The target is a bacterial protein of the HicB family, possibly a single domain of it, and the binder is a nanobody.

Target sequence: MQTFTASITQEDKWFIAQCLEVDVSSQGKSEDEAINNLREALELYFEPPRPTMMPKIRKFEVNIGSNEATSLSAD

Starting nanobody: DVQLVESGGGLVQPGGSLRLSCAASESILSFNLMAWYRQGPGEQRELVAVIFLRDKLKYADSVKGRFTISRDNAKNMVYLLMSNLRPEDTAVYYCNRGKKGPWGQGTQVTVSS

In silico complex, binder last:
């Protein structure tokens, strides 16, 4: 079992789950469906032959310009 | 359920080429991935190639540079173009949506001198 990180965005009626550690994405009609589909895709992506190294995900702070209202989620 | 039917296999000499087809009964635009697997005599089924959303590709090391997976969304088809075939590529080839089943009948590829 290994933990992965996904960003979730909504495009029209679809939720897009983009893995942050590797360039794999999936879609679904709900966040949960998109994540489940991404889980399946990642399981297949890491079937041998698999990459031997995983990217490191780090969080950091950025001062977003004044006058811009954004909704950002770290998780 | 979506039905996937493999075709295009056959007998070919080493160095030859074949194009396998995977026909889907529904639009493939909503598929998150499509994959080709193969199973040689007495062997376990192994992943050959995957096409993910946004056409991200993955290949087994043994076929990289020789095989190309692609899709035609208008025809609901996924293809596996195999070139420079070797006896070791002899197997039944299956297409799938990345799940471990159900499997179709597959299409036999035999590479023999």
């Amino acid at each position: 079992m290994q933990t992965f990180t996904a960003s979730i965005t909504q495009e029209d009626k679809w939720f897009i789950a983009q893995c942050l550690e590797v360039d794999v994405s999936s879609q679904g009609k709900s966040e949960d469906e998109a994540i489940n589909n991404l889980r399946e895709a990642l399981e297949l992506y890491f079937e041998p032959p698999r990459p031997t190294m995983m990217p490191k995900i780090r969080k950091f702070e950025v001062n977003i310009g004044s006058n811009e209202a954004t909704s950002l989620s770290a998780d | 359920d979506v039905q996937l039917v493999e075709s295009g296999g056959g007998l070919v000499q080493p160095g030859g080429s074949l194009r396998l087809s995977c026909a889907a009964s529904e639009s493939i635009l909503s598929f998150n991935l499509m994959a080709w697997y193969r199973q040689g005599p007495g062997e376990q089924r192994e992943l050959v190639a995957v096409i993910f959303l946004r056409d991200k590709l993955k290949y087994a090391d043994s076929v990289k540079g020789r095989f190309t997976i692609s899709r035609d969304n208008a025809k609901n088809m996924v293809y596996l173009l195999m070139s420079n075939l070797r006896p070791e590529d002899t197997a039944v080839y299956y297409c799938n949506r990345g799940k471990k089943g159900p499997w179709g009948q597959g299409t036999q590829v035999t590479v023999s001198s």

Residues are numbered sequentially along each chain, without an antibody numbering scheme. The site on the target spanned a helical stretch from Asn37 to Tyr45, strand residues including Ser25, Ser26 and Gln27, and loops carrying Asp23, Glu47 and Pro48.

All structures and effects on binding described here came from computation, not experiment. The starting nanobody, which the model could not place reliably, was the first running best.

## Variant 1: K99R

K99R, in CDR3, left the ranking about where it was. Arg99 lay against target Glu43 and Leu44 and formed salt bridges with Glu43 and Glu47. These plausible contacts brought no advantage, and Lys99 stayed.

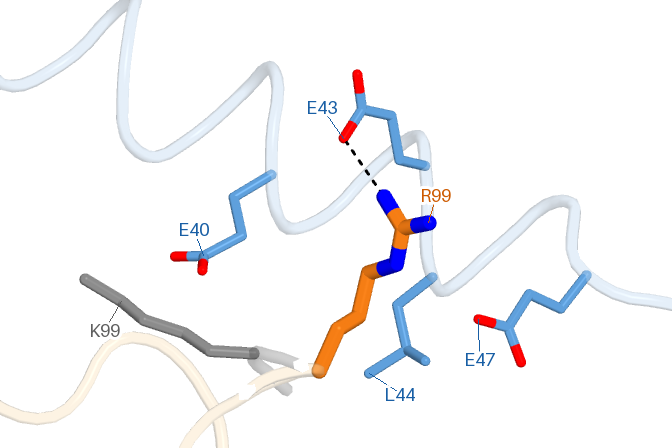
K99R near target Glu40, Glu43, Leu44 and Glu47, with the old side chain gray, the new one orange and target residues blue. Dashes in these pictures mark polar contacts in a single prediction; the text follows the consensus of the predictions, so the two can differ.

## Variant 2: F31L

F31L, in CDR1, also ranked about level with the start. Leu31 made no lasting contact with the target, and Phe31 was retained.

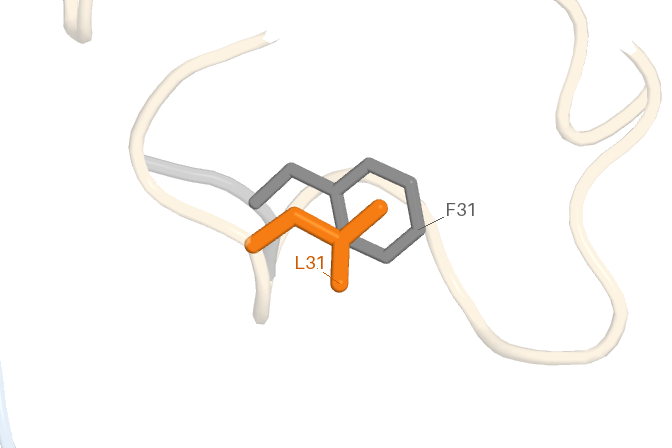
F31L, with no target residue near enough to draw.

## Variant 3: L33H

L33H ranked better and became the running best. Where the start had lacked a reliable pose, His33 of CDR1 hydrogen-bonded to target Glu40 and rested against Glu40, Ala41 and Leu44. A compact ring with polar nitrogens probably suited this partly acidic, partly nonpolar helix face.

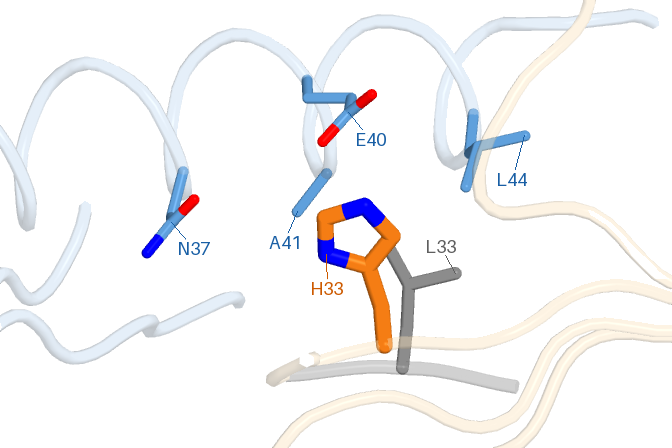
L33H with target Asn37, Glu40, Ala41 and Leu44.

## Variant 4: N32H+R97N

N32H+R97N was less likely to bind, by the model, and was dropped. Asn32 had touched target Ser26, Gln27 and Asn37 and bonded to the Gln27 backbone; His32 made only a hydrogen bond to Asn37. In CDR3, neutral Asn97 just grazed target Glu40, with which Arg97 had formed a salt bridge. Either loss could have mattered.

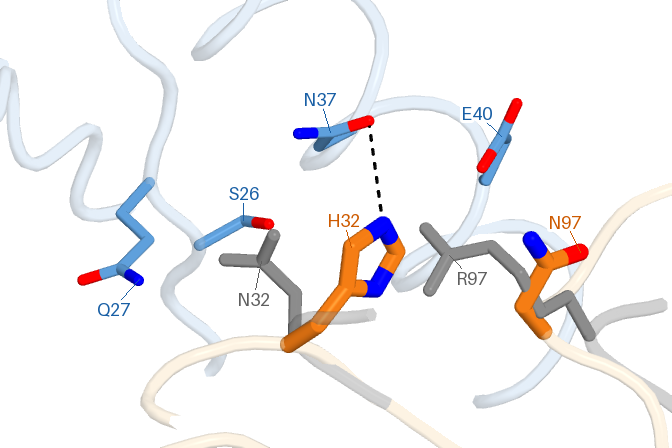
N32H+R97N with target Ser26, Gln27, Asn37 and Glu40.

## Variant 5: H33Y

With H33Y the design ranked worse, so His33 stayed. Histidine had held target Glu40, Ala41 and Leu44, whereas the tyrosine variant could not be placed with confidence. The longer side chain may have fitted the helix poorly.

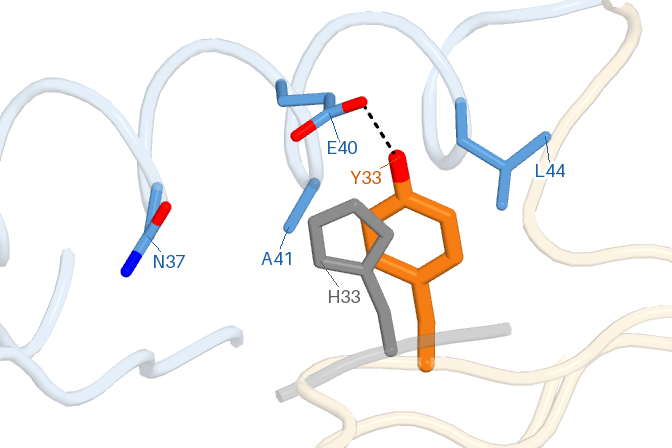
H33Y with target Asn37, Glu40, Ala41 and Leu44.

## Variant 6: L53Y

The model rated L53Y, in CDR2, more likely to bind, and it was carried forward. Tyr53 kept the leucine's contacts with target Ser25, Ser26 and Gln27 and also reached Ile16, suggesting that a broad ring covered the strands better. Elsewhere, salt bridges appeared from binder Arg54 to target Glu11 and from binder Lys99 to target Glu47.

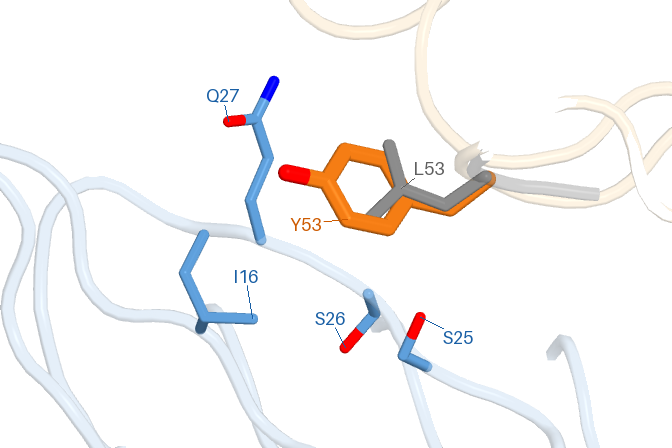
L53Y with target Ile16, Ser25, Ser26 and Gln27.

## Variant 7: N32L+G98S

N32L+G98S ranked below the running best and was discarded. Leu32 still touched target Asn37 but lacked the asparagine's hydrogen bond to the Gln27 backbone. Gly98 had brushed target Leu44, while Ser98 had no consistent contact, and binder Lys99 lost its salt bridge to Glu47. The two mutations' effects could not be separated.

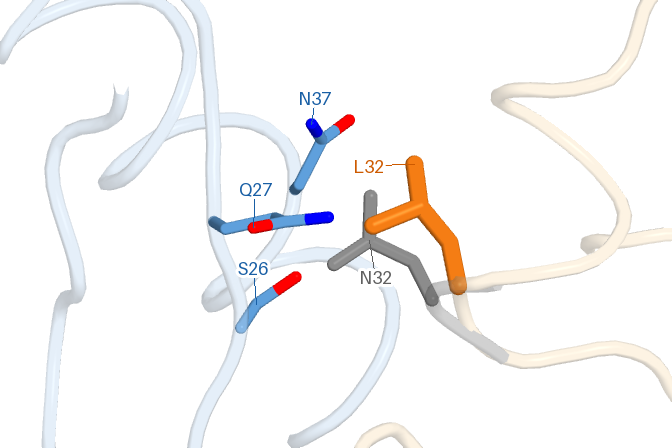
N32L with target Ser26, Gln27 and Asn37.

## Variant 8: R54N

R54N made no real difference to the ranking and was not adopted. Position 54 gave up its salt bridge with target Glu11 for hydrogen bonds to the side chain and backbone of Asp23, plus packing against Val24 and Ser25. However, binder His33 lost its bond to Glu40 and Lys99 its bridge to Glu47, so gains and losses may have cancelled.

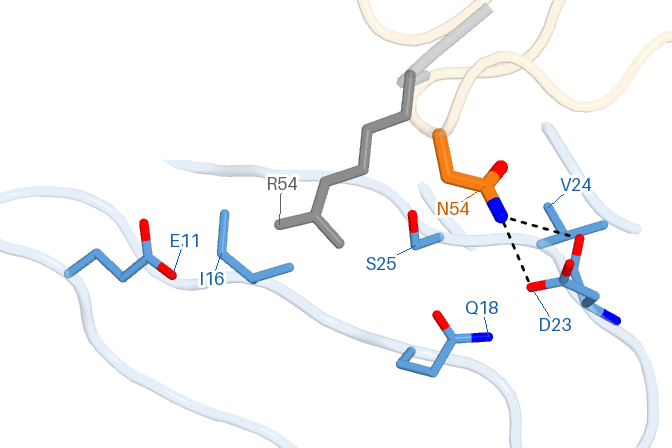
R54N with target Glu11, Ile16, Gln18, Asp23, Val24 and Ser25.

## Variant 9: R54N+K56D

R54N+K56D ranked about the same, leaving the running best unchanged. Asn54 traded the Glu11 bridge for a bond to the target's Asp23 backbone. Lys56 had rested against Asp23, and Asp56 put a like charge beside it. Binder Lys58, Asp61 and Lys99 also lost contacts with target Tyr45, Pro49 and Glu47, respectively. The contacts did not explain why the ranking held.

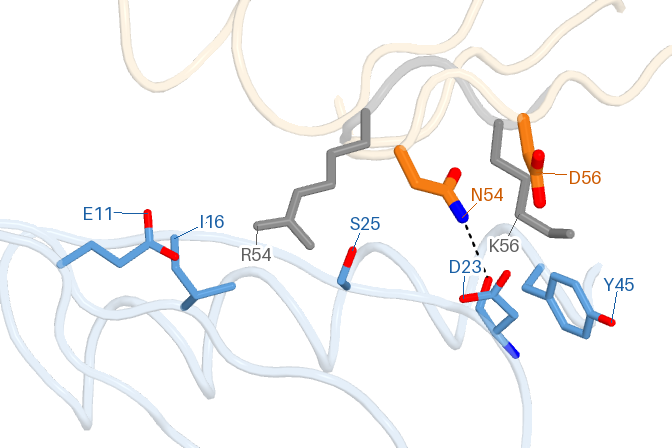
R54N+K56D with target Glu11, Ile16, Asp23, Ser25 and Tyr45.

## Variant 10: L29H+K58W

L29H+K58W ranked better, and both mutations entered the running best. Leu29 had made no regular contact, but His29 met target Trp14 and bonded through its backbone to Gln27. Lys58 had touched target Tyr45 and Pro49 and bonded to the backbone of Leu44, Tyr45 and Glu47. Trp58 instead lay against Pro48, a common pairing of aromatic and proline rings.

Nearby, binder Leu47 shifted from target Glu47 to Leu44 and Pro48, and Lys56 formed a salt bridge with Asp23. Binder Phe52 and Asp61 lost their contacts with Leu44 and Pro49. Neither mutation could be credited alone.

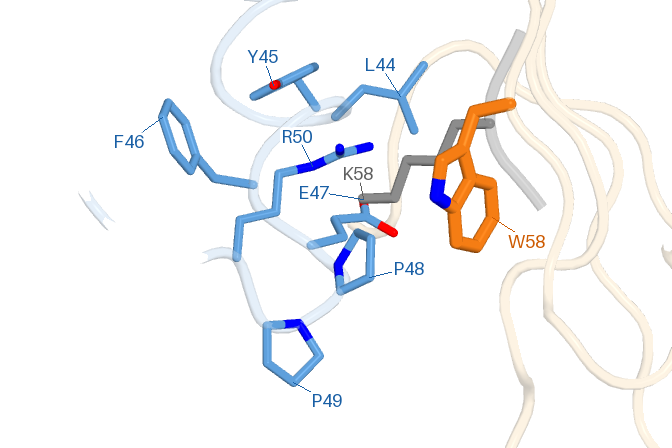
K58W with the target stretch from Leu44 to Arg50, including Pro48.

## Variant 11: N32L+R54N

By the model, N32L+R54N was more likely to bind, and it became the running best. Leu32 kept only the contact with target Asn37, giving up Ser26 and Gln27. Asn54 exchanged the Glu11 bridge for hydrogen bonds to the side chain and backbone of target Asp23, and binder Arg97 gained packing against Glu40.

Both mutations had appeared earlier without a gain, so their value seemed to depend on each other or on the surrounding sequence.

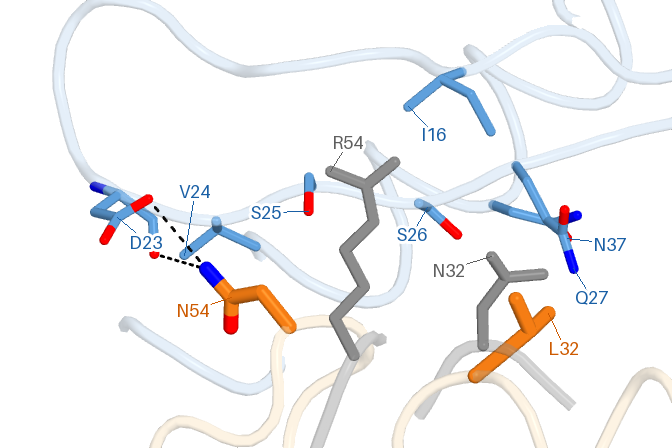
N32L+R54N with target Ile16, Asp23 to Gln27, and Asn37.

## Variant 12: F31Y+K56P

F31Y+K56P ranked worse and was set aside. Neither residue at position 31 engaged the target steadily, and Pro56, like Lys56, only skimmed Asp23. Binder Phe52 and Asn54 even gained contacts with target Val24, and Asn54 bonded to the Ser25 backbone. The contacts left the decline unexplained, though proline may have constrained CDR2.

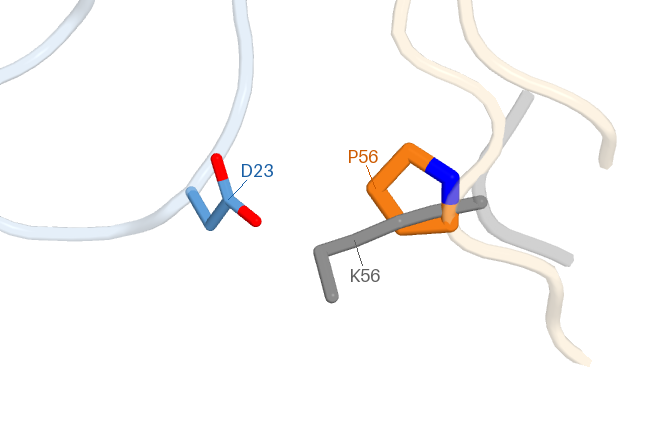
K56P with target Asp23.

## Variant 13: Y53L

The reversion Y53L ranked worse, so tyrosine remained. Both side chains touched target Ser25, Ser26 and Gln27. Together with variant 6, this suggested that the ring fitted that surface better, even when the contact partners were identical.

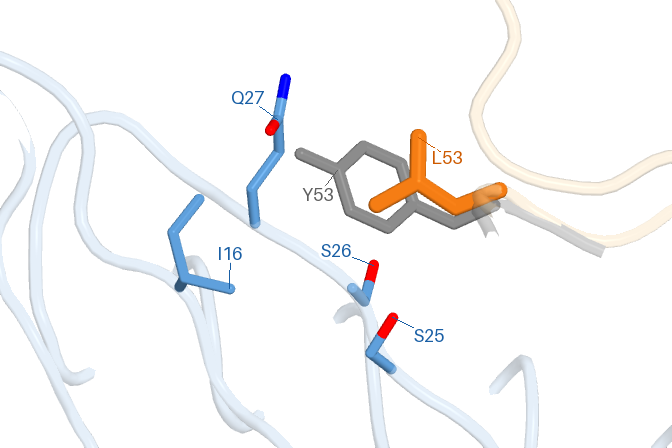
Y53L with target Ile16, Ser25, Ser26 and Gln27.

## Variant 14: N54A

N54A lowered the modelled likelihood of binding and was not kept. Ala54 only just reached target Ser25, and the hydrogen bonds to Asp23 were gone. As the sole mutation, it suggested that the asparagine's amide contributed in this design.

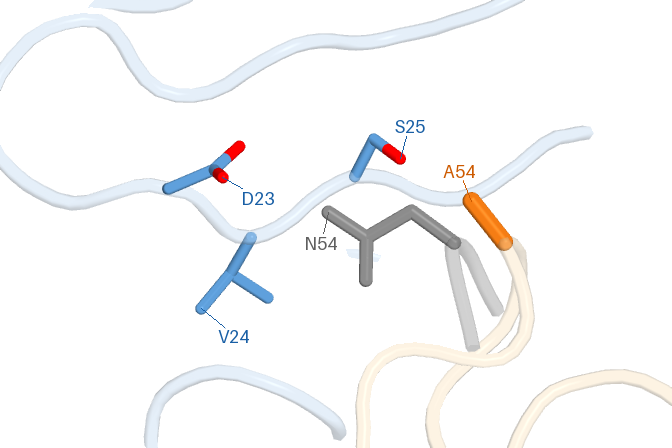
N54A with target Asp23, Val24 and Ser25.

## Variant 15: Y53Q

Y53Q ranked far worse and was rejected. Gln53 stayed against target Ser26 and Gln27 and hydrogen-bonded to the side chain and backbone of Gln27, but left Ser25. Binder Asn54 lost its bond to the Asp23 backbone and Lys99 its backbone bond to target Glu47, which binder Leu47 now touched. The new bonds apparently could not replace the ring.

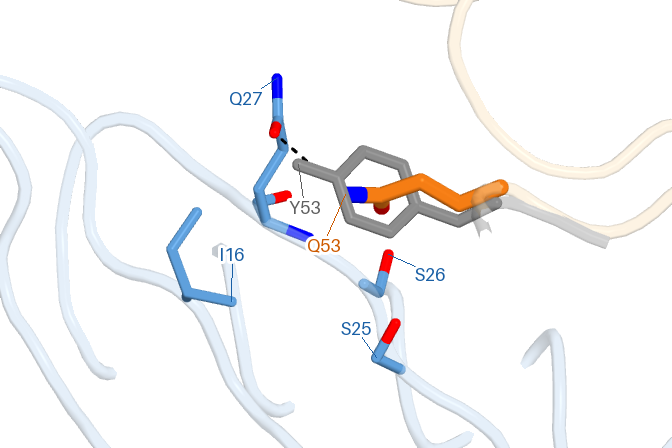
Y53Q with target Ile16, Ser25, Ser26 and Gln27.

## Variant 16: Y53N

Y53N was far less likely to bind, by the model, and Tyr53 stayed. Asn53 touched target Ser25 and Ser26 and bonded to the Ser25 backbone, but no longer reached Gln27. Binder Asn54 also lost its hydrogen bonds to Asp23. Both amides at position 53 thus disturbed their neighbour, hinting that nonpolar bulk helped seat CDR2.

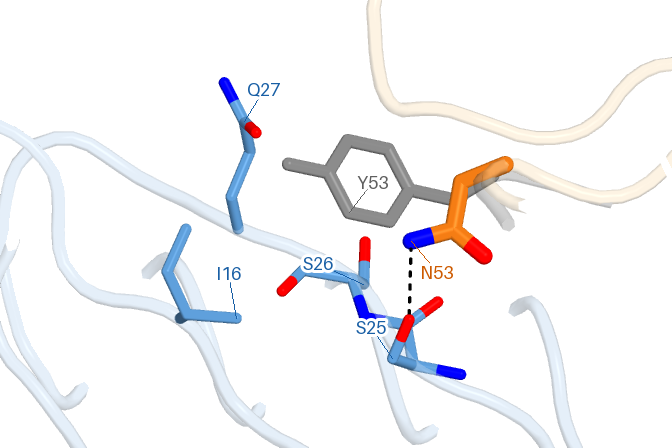
Y53N with target Ile16, Ser25, Ser26 and Gln27.

## What the target wants

The best design overall was variant 11, carrying L29H+N32L+L33H+L53Y+R54N+K58W. It ranked far better than the start, and its predicted interface was confident.

Final nanobody: DVQLVESGGGLVQPGGSLRLSCAASESIHSFLHMAWYRQGPGEQRELVAVIFYNDKLWYADSVKGRFTISRDNAKNMVYLLMSNLRPEDTAVYYCNRGKKGPWGQGTQVTVSS

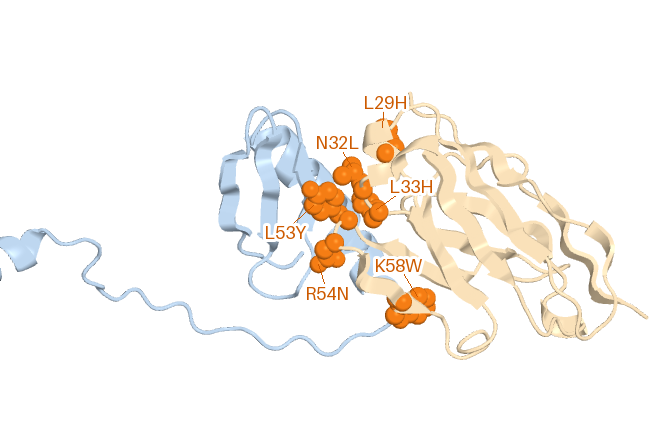
The final complex, with the target pale blue, the binder pale orange and the mutated side chains as orange spheres.

The predictions favored histidine at binder position 33, bonding to target Glu40 and covering Ala41 and Leu44, with nonpolar Ala35, Leu47 and Val50 also gathered around Leu44. On the strands they favored aromatic Tyr53, next to an Asn54 amide that bonded to target Asp23. Binder Trp58 lay against target Pro48 and Arg50, Phe52 against Tyr45, and Leu32 against Asn37, although Trp58, Leu32 and His29 were only tested in pairs of mutations.

The target's glutamates were met by basic or polar binder residues: Arg97 bridged to Glu40 and Lys100 to Glu43, while Tyr37 and the Lys99 backbone hydrogen-bonded to Glu47.

The predictions argued against tyrosine at position 33, alanine at 54, and leucine or especially an amide at 53. Removing Arg97 or placing proline at 56 also warranted caution, though each was tried only alongside another mutation. Throughout, extra hydrogen bonds or salt bridges did not by themselves ensure better predicted binding.